# Side-chain swaps in a nanobody against endodeoxyribonuclease RusA

Target, RusA: MSTYTAVVLGDPVAQGRPRFSRQGGFVKAYDPAKSRDYKSYVRMIAAQHAPVTPVEGAIEFSLRIYRAIPKGMPKYKREAAKEGRLRPVTKPDVSNVLKGVEDALKGVWYKDDSQIVGYGVLGKWYDERPRIEIMMRELE

Starting nanobody: QLQLVESGGGLVQAGGSLRLSCTASGSTAIMGWFRQGPGKEREFVAVIVTDSGTTYYVDSVKGRFTISRDNAKNTLYLQMNSLKSEDTAVYYCAAWRYENGYLLYWGKGTRVTVSS

The two are predicted to dock like this:
Amino acid sequence: MSTYTAVVLGDPVAQGRPRFSRQGGFVKAYDPAKSRDYKSYVRMIAAQHAPVTPVEGAIEFSLRIYRAIPKGMPKYKREAAKEGRLRPVTKPDVSNVLKGVEDALKGVWYKDDSQIVGYGVLGKWYDERPRIEIMMRELE
Amino acid sequence: QLQLVESGGGLVQAGGSLRLSCTASGSTAIMGWFRQGPGKEREFVAVIVTDSGTTYYVDSVKGRFTISRDNAKNTLYLQMNSLKSEDTAVYYCAAWRYENGYLLYWGKGTRVTVSS
Repeated sequence: MSTYTAVVLGDPVAQGRPRFSRQGGFVKAYDPAKSRDYKSYVRMIAAQHAPVTPVEGAIEFSLRIYRAIPKGMPKYKREAAKEGRLRPVTKPDVSNVLKGVEDALKGVWYKDDSQIVGYGVLGKWYDERPRIEIMMRELE
Repeated sequence: QLQLVESGGGLVQAGGSLRLSCTASGSTAIMGWFRQGPGKEREFVAVIVTDSGTTYYVDSVKGRFTISRDNAKNTLYLQMNSLKSEDTAVYYCAAWRYENGYLLYWGKGTRVTVSS
């Protein structure tokens, strides 16, 4: 059983809606530029921790999202945020960030989304260092 | 298949500057810099998405290092200013040819030594 982890610094970005454009007489679907760029960043960071070949068995996936604490937040709320007692209730959605991360890791850590048989921790918090923490665990 | 050749490393005094270059033998979708200091694991430094120009940096280099690209020359740059002894490392260029490609290509590295 193996565990793979990555920490991706910066403000988290959710998977955007696919867009369609006509290119050379063909209709082509692609992600919005911001979502696509963030996925590329996630892939680059994750690659340094990737297995030699993408795993092919059952995996469990966890995602912890850390949002920057707003500068204008009163001191008592900043303390609560640091301690995890006050958590973000604004976009991006955990599910949309997760979708983007799964797409970014396909072909790098694991072969196909069908391998994801369960999730561990999925959540969002505040922290002084905005980031995401990704963990993938190979199951027996 | 894709070759990445770094240059520009060397010995520099703390507070000085260096500019690293990495020339790719073909088109790339994503390029970045990593570094490995003595006795440390390789760590992310900066990345640029080729077509959009979007960049990301590790916190310790923000405001001091600038990643950029010359599309005509297929060349990635890292301008390193206000160098510190902690920046001493072998710097590696890395790239994907395609946004969804499986193979990450690495250069051989260029050594940067920052003396106090």

The site centred on a helical stretch of RusA from D37 to Q48, where Y38, Y41, M44, I45 and A47 offered a largely nonpolar surface. The target's charged R36, D37 and R43 bordered it, and its strand residue L9 and K106–V108 loop lay nearby. Residues are numbered sequentially along each chain, not by an antibody scheme.

Nothing was measured in an assay; all structures and effects on binding were computed. Each variant was built on the best design so far, called the template.

## 1. S52K

Binder S52, which hydrogen-bonded to target D37, was swapped for lysine. The variant was far inferior by the score and could not be placed reliably on RusA. Although lysine can pair with aspartate, its length probably did not suit a spot where a short hydroxyl already reached.

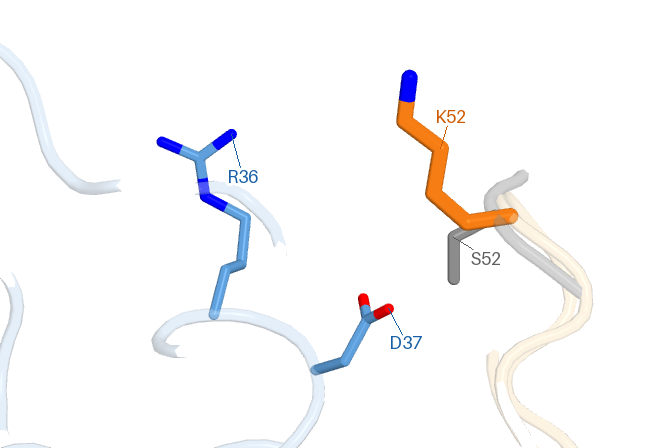
S52K beside target R36 and D37, with the old side chain in gray, the new one in orange and target residues in blue. Throughout, dashed lines are the polar contacts of just the one model drawn; some don't hold up in repeat predictions, and the text doesn't count them.

## 2. D51E

Binder D51 formed a salt bridge with target R36 while sitting near the like charge of target D37. Glutamate left the score essentially level, so the template stayed. E51 kept the bridge and was no longer close to D37, but any relief of repulsion brought no evident benefit.

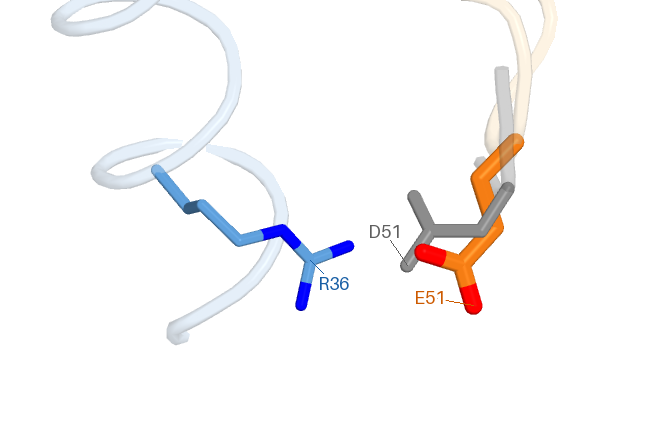
D51E with target R36.

## 3. A94Y

Tyrosine replaced binder A94, which only grazed target M44. This swap was expected to reduce affinity sharply, and no dependable pose emerged. The space beside M44 may have been too small for an aromatic ring.

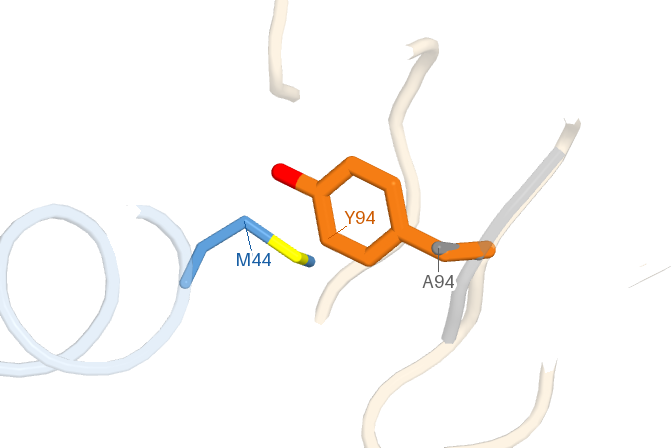
A94Y near target M44, with the variant laid onto the template's pose.

## 4. S52L

Leucine took the place of binder S52, a hydrogen-bond partner of target D37. By the score, the result was far inferior to the template. Its binding mode was uncertain, but leucine cannot supply that side-chain bond and would presumably put nonpolar bulk against a charged group.

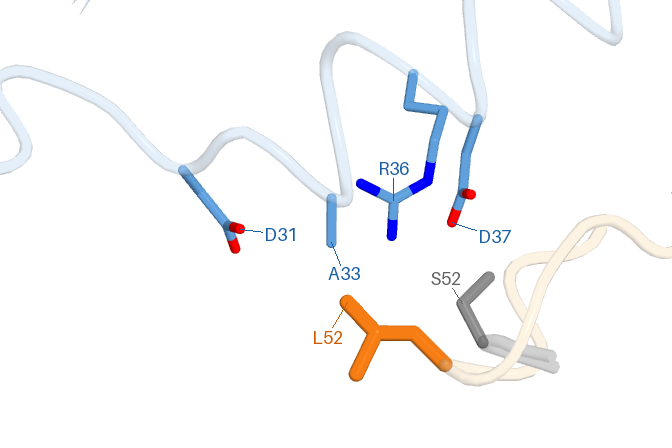
S52L among target D31, A33, R36 and D37.

## 5. V49N

Binder V49 rested against target D37 and was changed to asparagine. A large reduction in affinity was predicted, with no convincing arrangement of the complex. An amide could in principle bond to D37, yet valine's compact, branched shape may have mattered more, perhaps by supporting the binder loop that follows it.

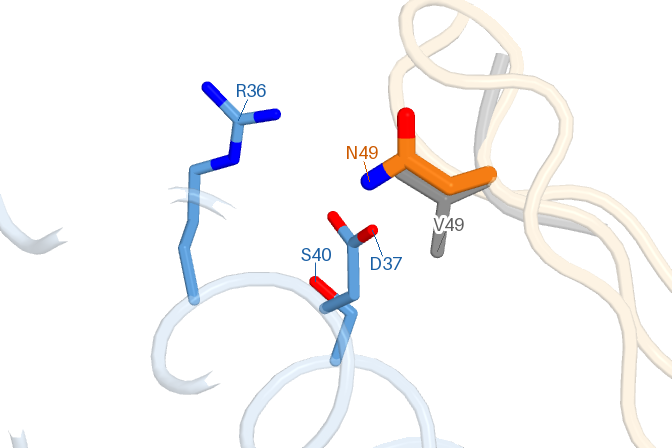
V49N near target R36, D37 and S40, with the variant superposed on the template's pose.

## 6. D51F

This swap put phenylalanine at binder D51, the salt-bridge partner of target R36. The variant scored as inferior. F51 made no lasting contact with RusA. Since glutamate had been tolerated, an acid able to reach R36 seemed useful in this template.

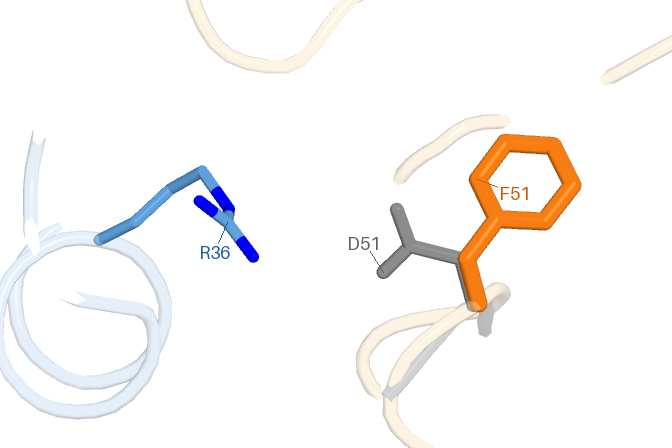
D51F with target R36.

## 7. Y56D

Binder Y56, whose ring lay against target Y38 and Y41, became aspartate. The change was expected to reduce affinity greatly, and the pose was unresolved. Loss of aromatic packing was a likely cause, possibly compounded by a new negative charge in the vicinity of target D37.

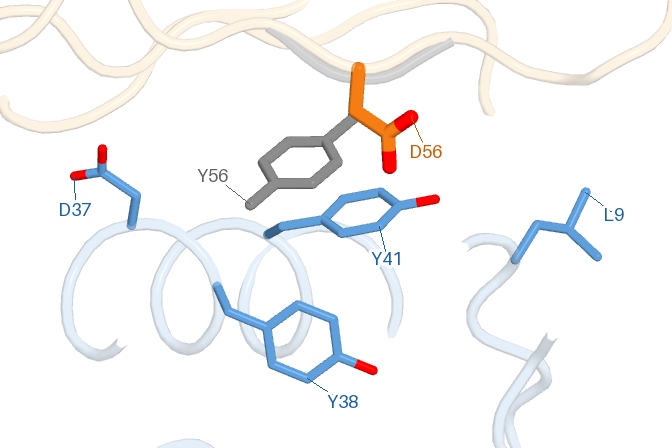
Y56D with target L9, D37, Y38 and Y41, the variant overlaid on the template's pose.

## 8. T54Y

Binder T54 both hydrogen-bonded to target D37 and pressed against it. With tyrosine there, the design was far inferior by the score and lacked a trustworthy pose. Tyrosine retains a hydroxyl but carries it much farther from the backbone, probably too far for the same bond.

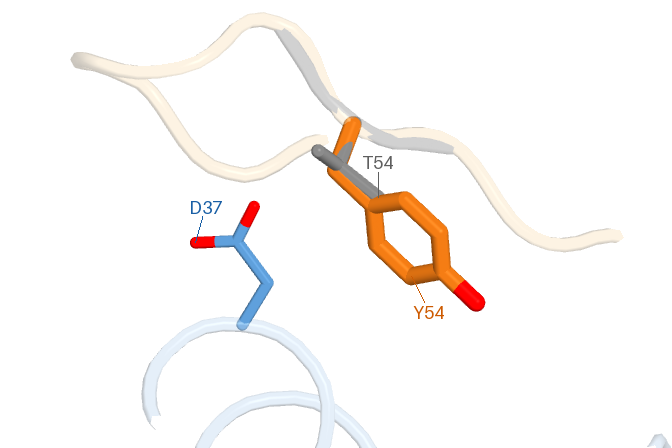
T54Y beside target D37, with the variant placed in the template's pose.

## 9. S52Y

Tyrosine was next tried at binder S52, replacing the hydroxyl that bonded to target D37. Predicted affinity fell steeply, and no reliable contacts could be assigned. Charged, aliphatic and aromatic replacements had now fared alike, suggesting that their shared excess of size was the problem.

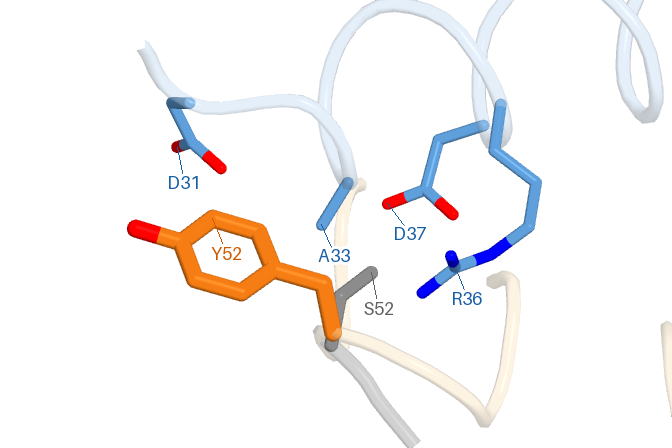
S52Y among target D31, A33, R36 and D37.

## 10. T54N

Asparagine replaced binder T54, which touched and hydrogen-bonded to target D37. The score rated this variant far inferior, and its placement on RusA remained doubtful. As neither asparagine nor tyrosine could stand in, the position appeared to need threonine's particular geometry as well as a hydrogen-bond donor.

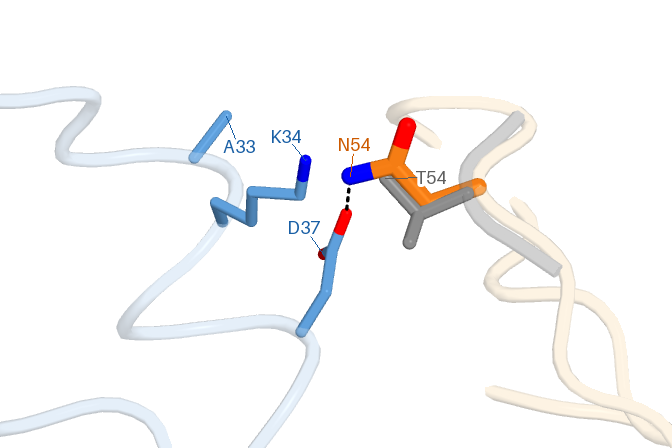
T54N with target A33, K34 and D37.

## 11. N100Q+Y102W

Binder N100 brushed target R43, and binder Y102 lay on target G107. Swapping them for glutamine and tryptophan left expected affinity about unchanged, and the starting design remained the template.

Q100 had no persistent contact, while W102 leaned on target R43. Binder W96 gained contact with target V108, and binder L104 with target A47. Meanwhile binder Y56 left target Y38, and binder E99 lost its packing and salt bridge with target R36. Gains and losses may have cancelled, though the two swaps could not be judged separately.

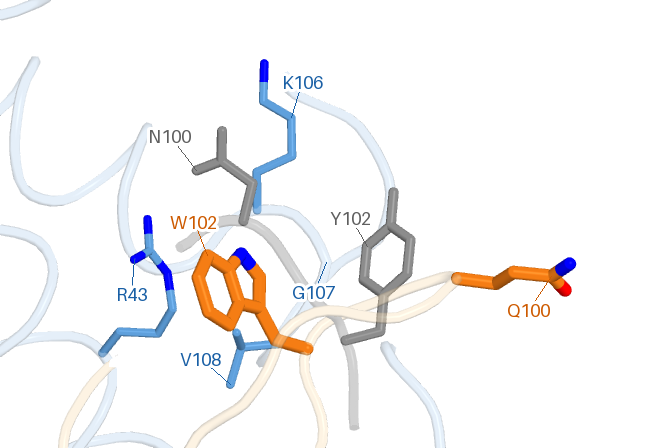
N100Q+Y102W with target R43, K106, G107 and V108.

## 12. W96Y

Binder W96 covered target R43, M44 and A47 in the middle of the site. The tyrosine variant was superior by the score and became the template.

Y96 kept the contacts with R43 and M44, and binder L104 took over A47. Binder Y56 lost touch with target Y38, and the backbone of binder G101 lost its hydrogen bond to target R43. A smaller ring may have seated more easily against the helix, although the contacts alone did not explain the gain.

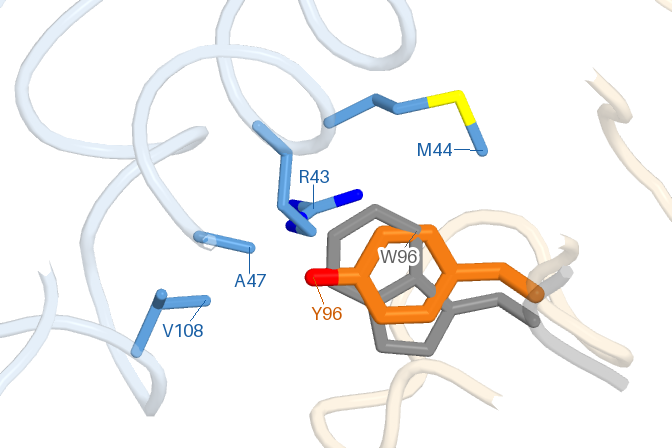
W96Y with target R43, M44, A47 and V108.

## 13. A29I+E99W

Binder A29 had no stable contact with RusA. In the new template, binder E99 lay against target R36, formed a salt bridge with it, and made a backbone hydrogen bond to target R43. Together, the swaps to isoleucine and tryptophan were expected to enhance affinity, and both were carried forward.

I29 just reached target S40. W99 gave up the salt bridge but packed against target R36 and S40 and kept the backbone bond. Binder I30 added target Y41 to its contacts, while binder L104 left target A47. Broader packing around S40 plausibly outweighed an exposed charge pair, but neither swap could be credited alone.

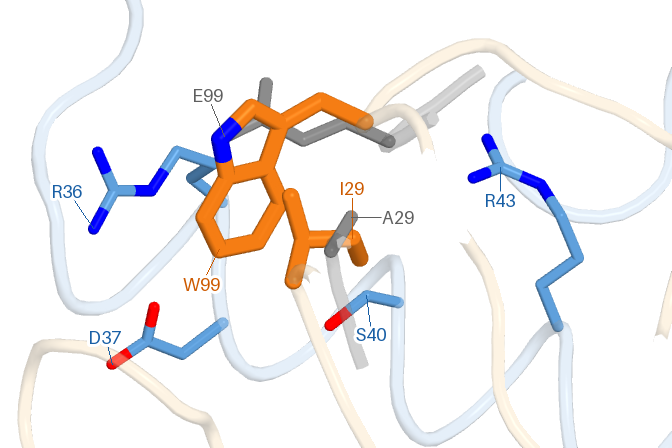
A29I+E99W with target R36, D37, S40 and R43.

## 14. Y96L

Binder Y96 now sat against target R43 and M44 and hydrogen-bonded to the backbone of R43. Leucine proved superior by the score, making this variant the template.

L96 touched both residues without the hydrogen bond. Binder Y102 gained packing with target R43 and V108, as did binder T54 with target D37. Binder W99 came off target R36, and salt bridges from binder D51 and D59 to target R36 and R129, respectively, disappeared. The progression from tryptophan through tyrosine to leucine suggested that less bulk here let neighbouring residues settle closer.

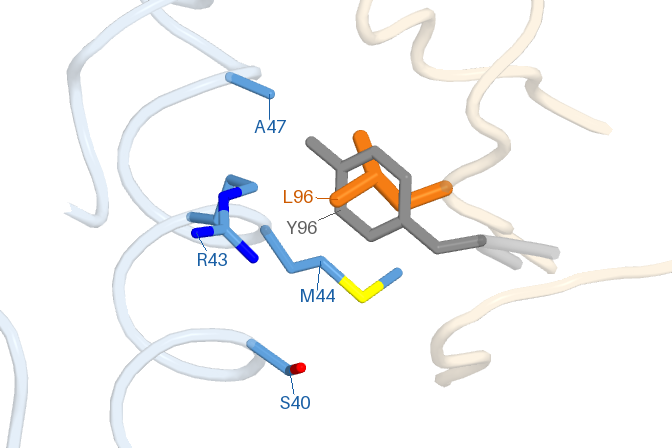
Y96L with target S40, R43, M44 and A47.

## 15. Y56P+L96V

Proline replaced binder Y56, which in this template contacted target Y38 and Y41, and valine replaced binder L96, which contacted target R43 and M44. The pair was expected to reduce affinity substantially and was not kept.

The nanobody adopted a different pose, with P56 on target A47 and V96 on target Y41. Removing the ring, constraining the backbone with proline or shortening residue 96 could each have unsettled the interface, and their effects were not separable.

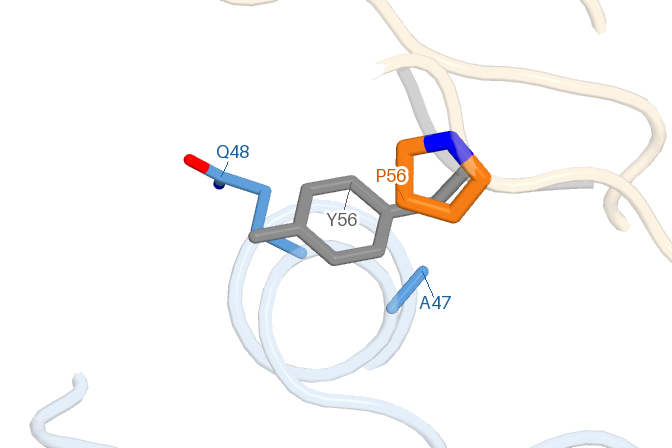
Y56P with target A47 and Q48, the old binder laid onto the new pose.

## The best design and what RusA wants from a binder

Variant 14 was the best overall, carrying A29I+W96L+E99W relative to the start. It was far superior to the starting nanobody by the score, and its interface was predicted with confidence.

Final nanobody: QLQLVESGGGLVQAGGSLRLSCTASGSTIIMGWFRQGPGKEREFVAVIVTDSGTTYYVDSVKGRFTISRDNAKNTLYLQMNSLKSEDTAVYYCAALRYWNGYLLYWGKGTRVTVSS

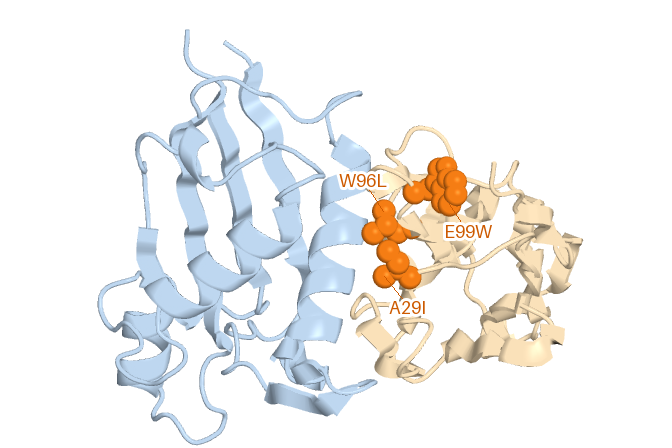
The final complex, with RusA in pale blue, the nanobody in pale orange and the side chains of A29I+W96L+E99W as orange spheres.

The predictions favored a nonpolar binder face over the target helix. Binder I30, F34, F44 and V47 together covered target Y41, M44 and I45, and an aromatic ring at binder 56 met target Y38 and Y41. Around this core, binder V58 reached target L9, binder Y102 spanned target R43, G107 and V108, and binder L104 and W106 met target Q48.

At target D37, the preference was for small, closely fitted binder residues: valine at 49 and the short hydroxyls of serine at 52 and threonine at 54. Over target R43 and M44, a medium aliphatic side chain, leucine, suited binder 96 better than either ring tried. Isoleucine at binder 29 and tryptophan at 99 were favored as a pair, although neither was among the final design's main contacts. Peripheral salt bridges seemed less important, since the final design did without them, even though an acid at binder 51 had outscored phenylalanine.

The predictions argued against enlarging binder 52 or 94, putting asparagine at 49 or 54 or tyrosine at 54, and removing the ring at 56.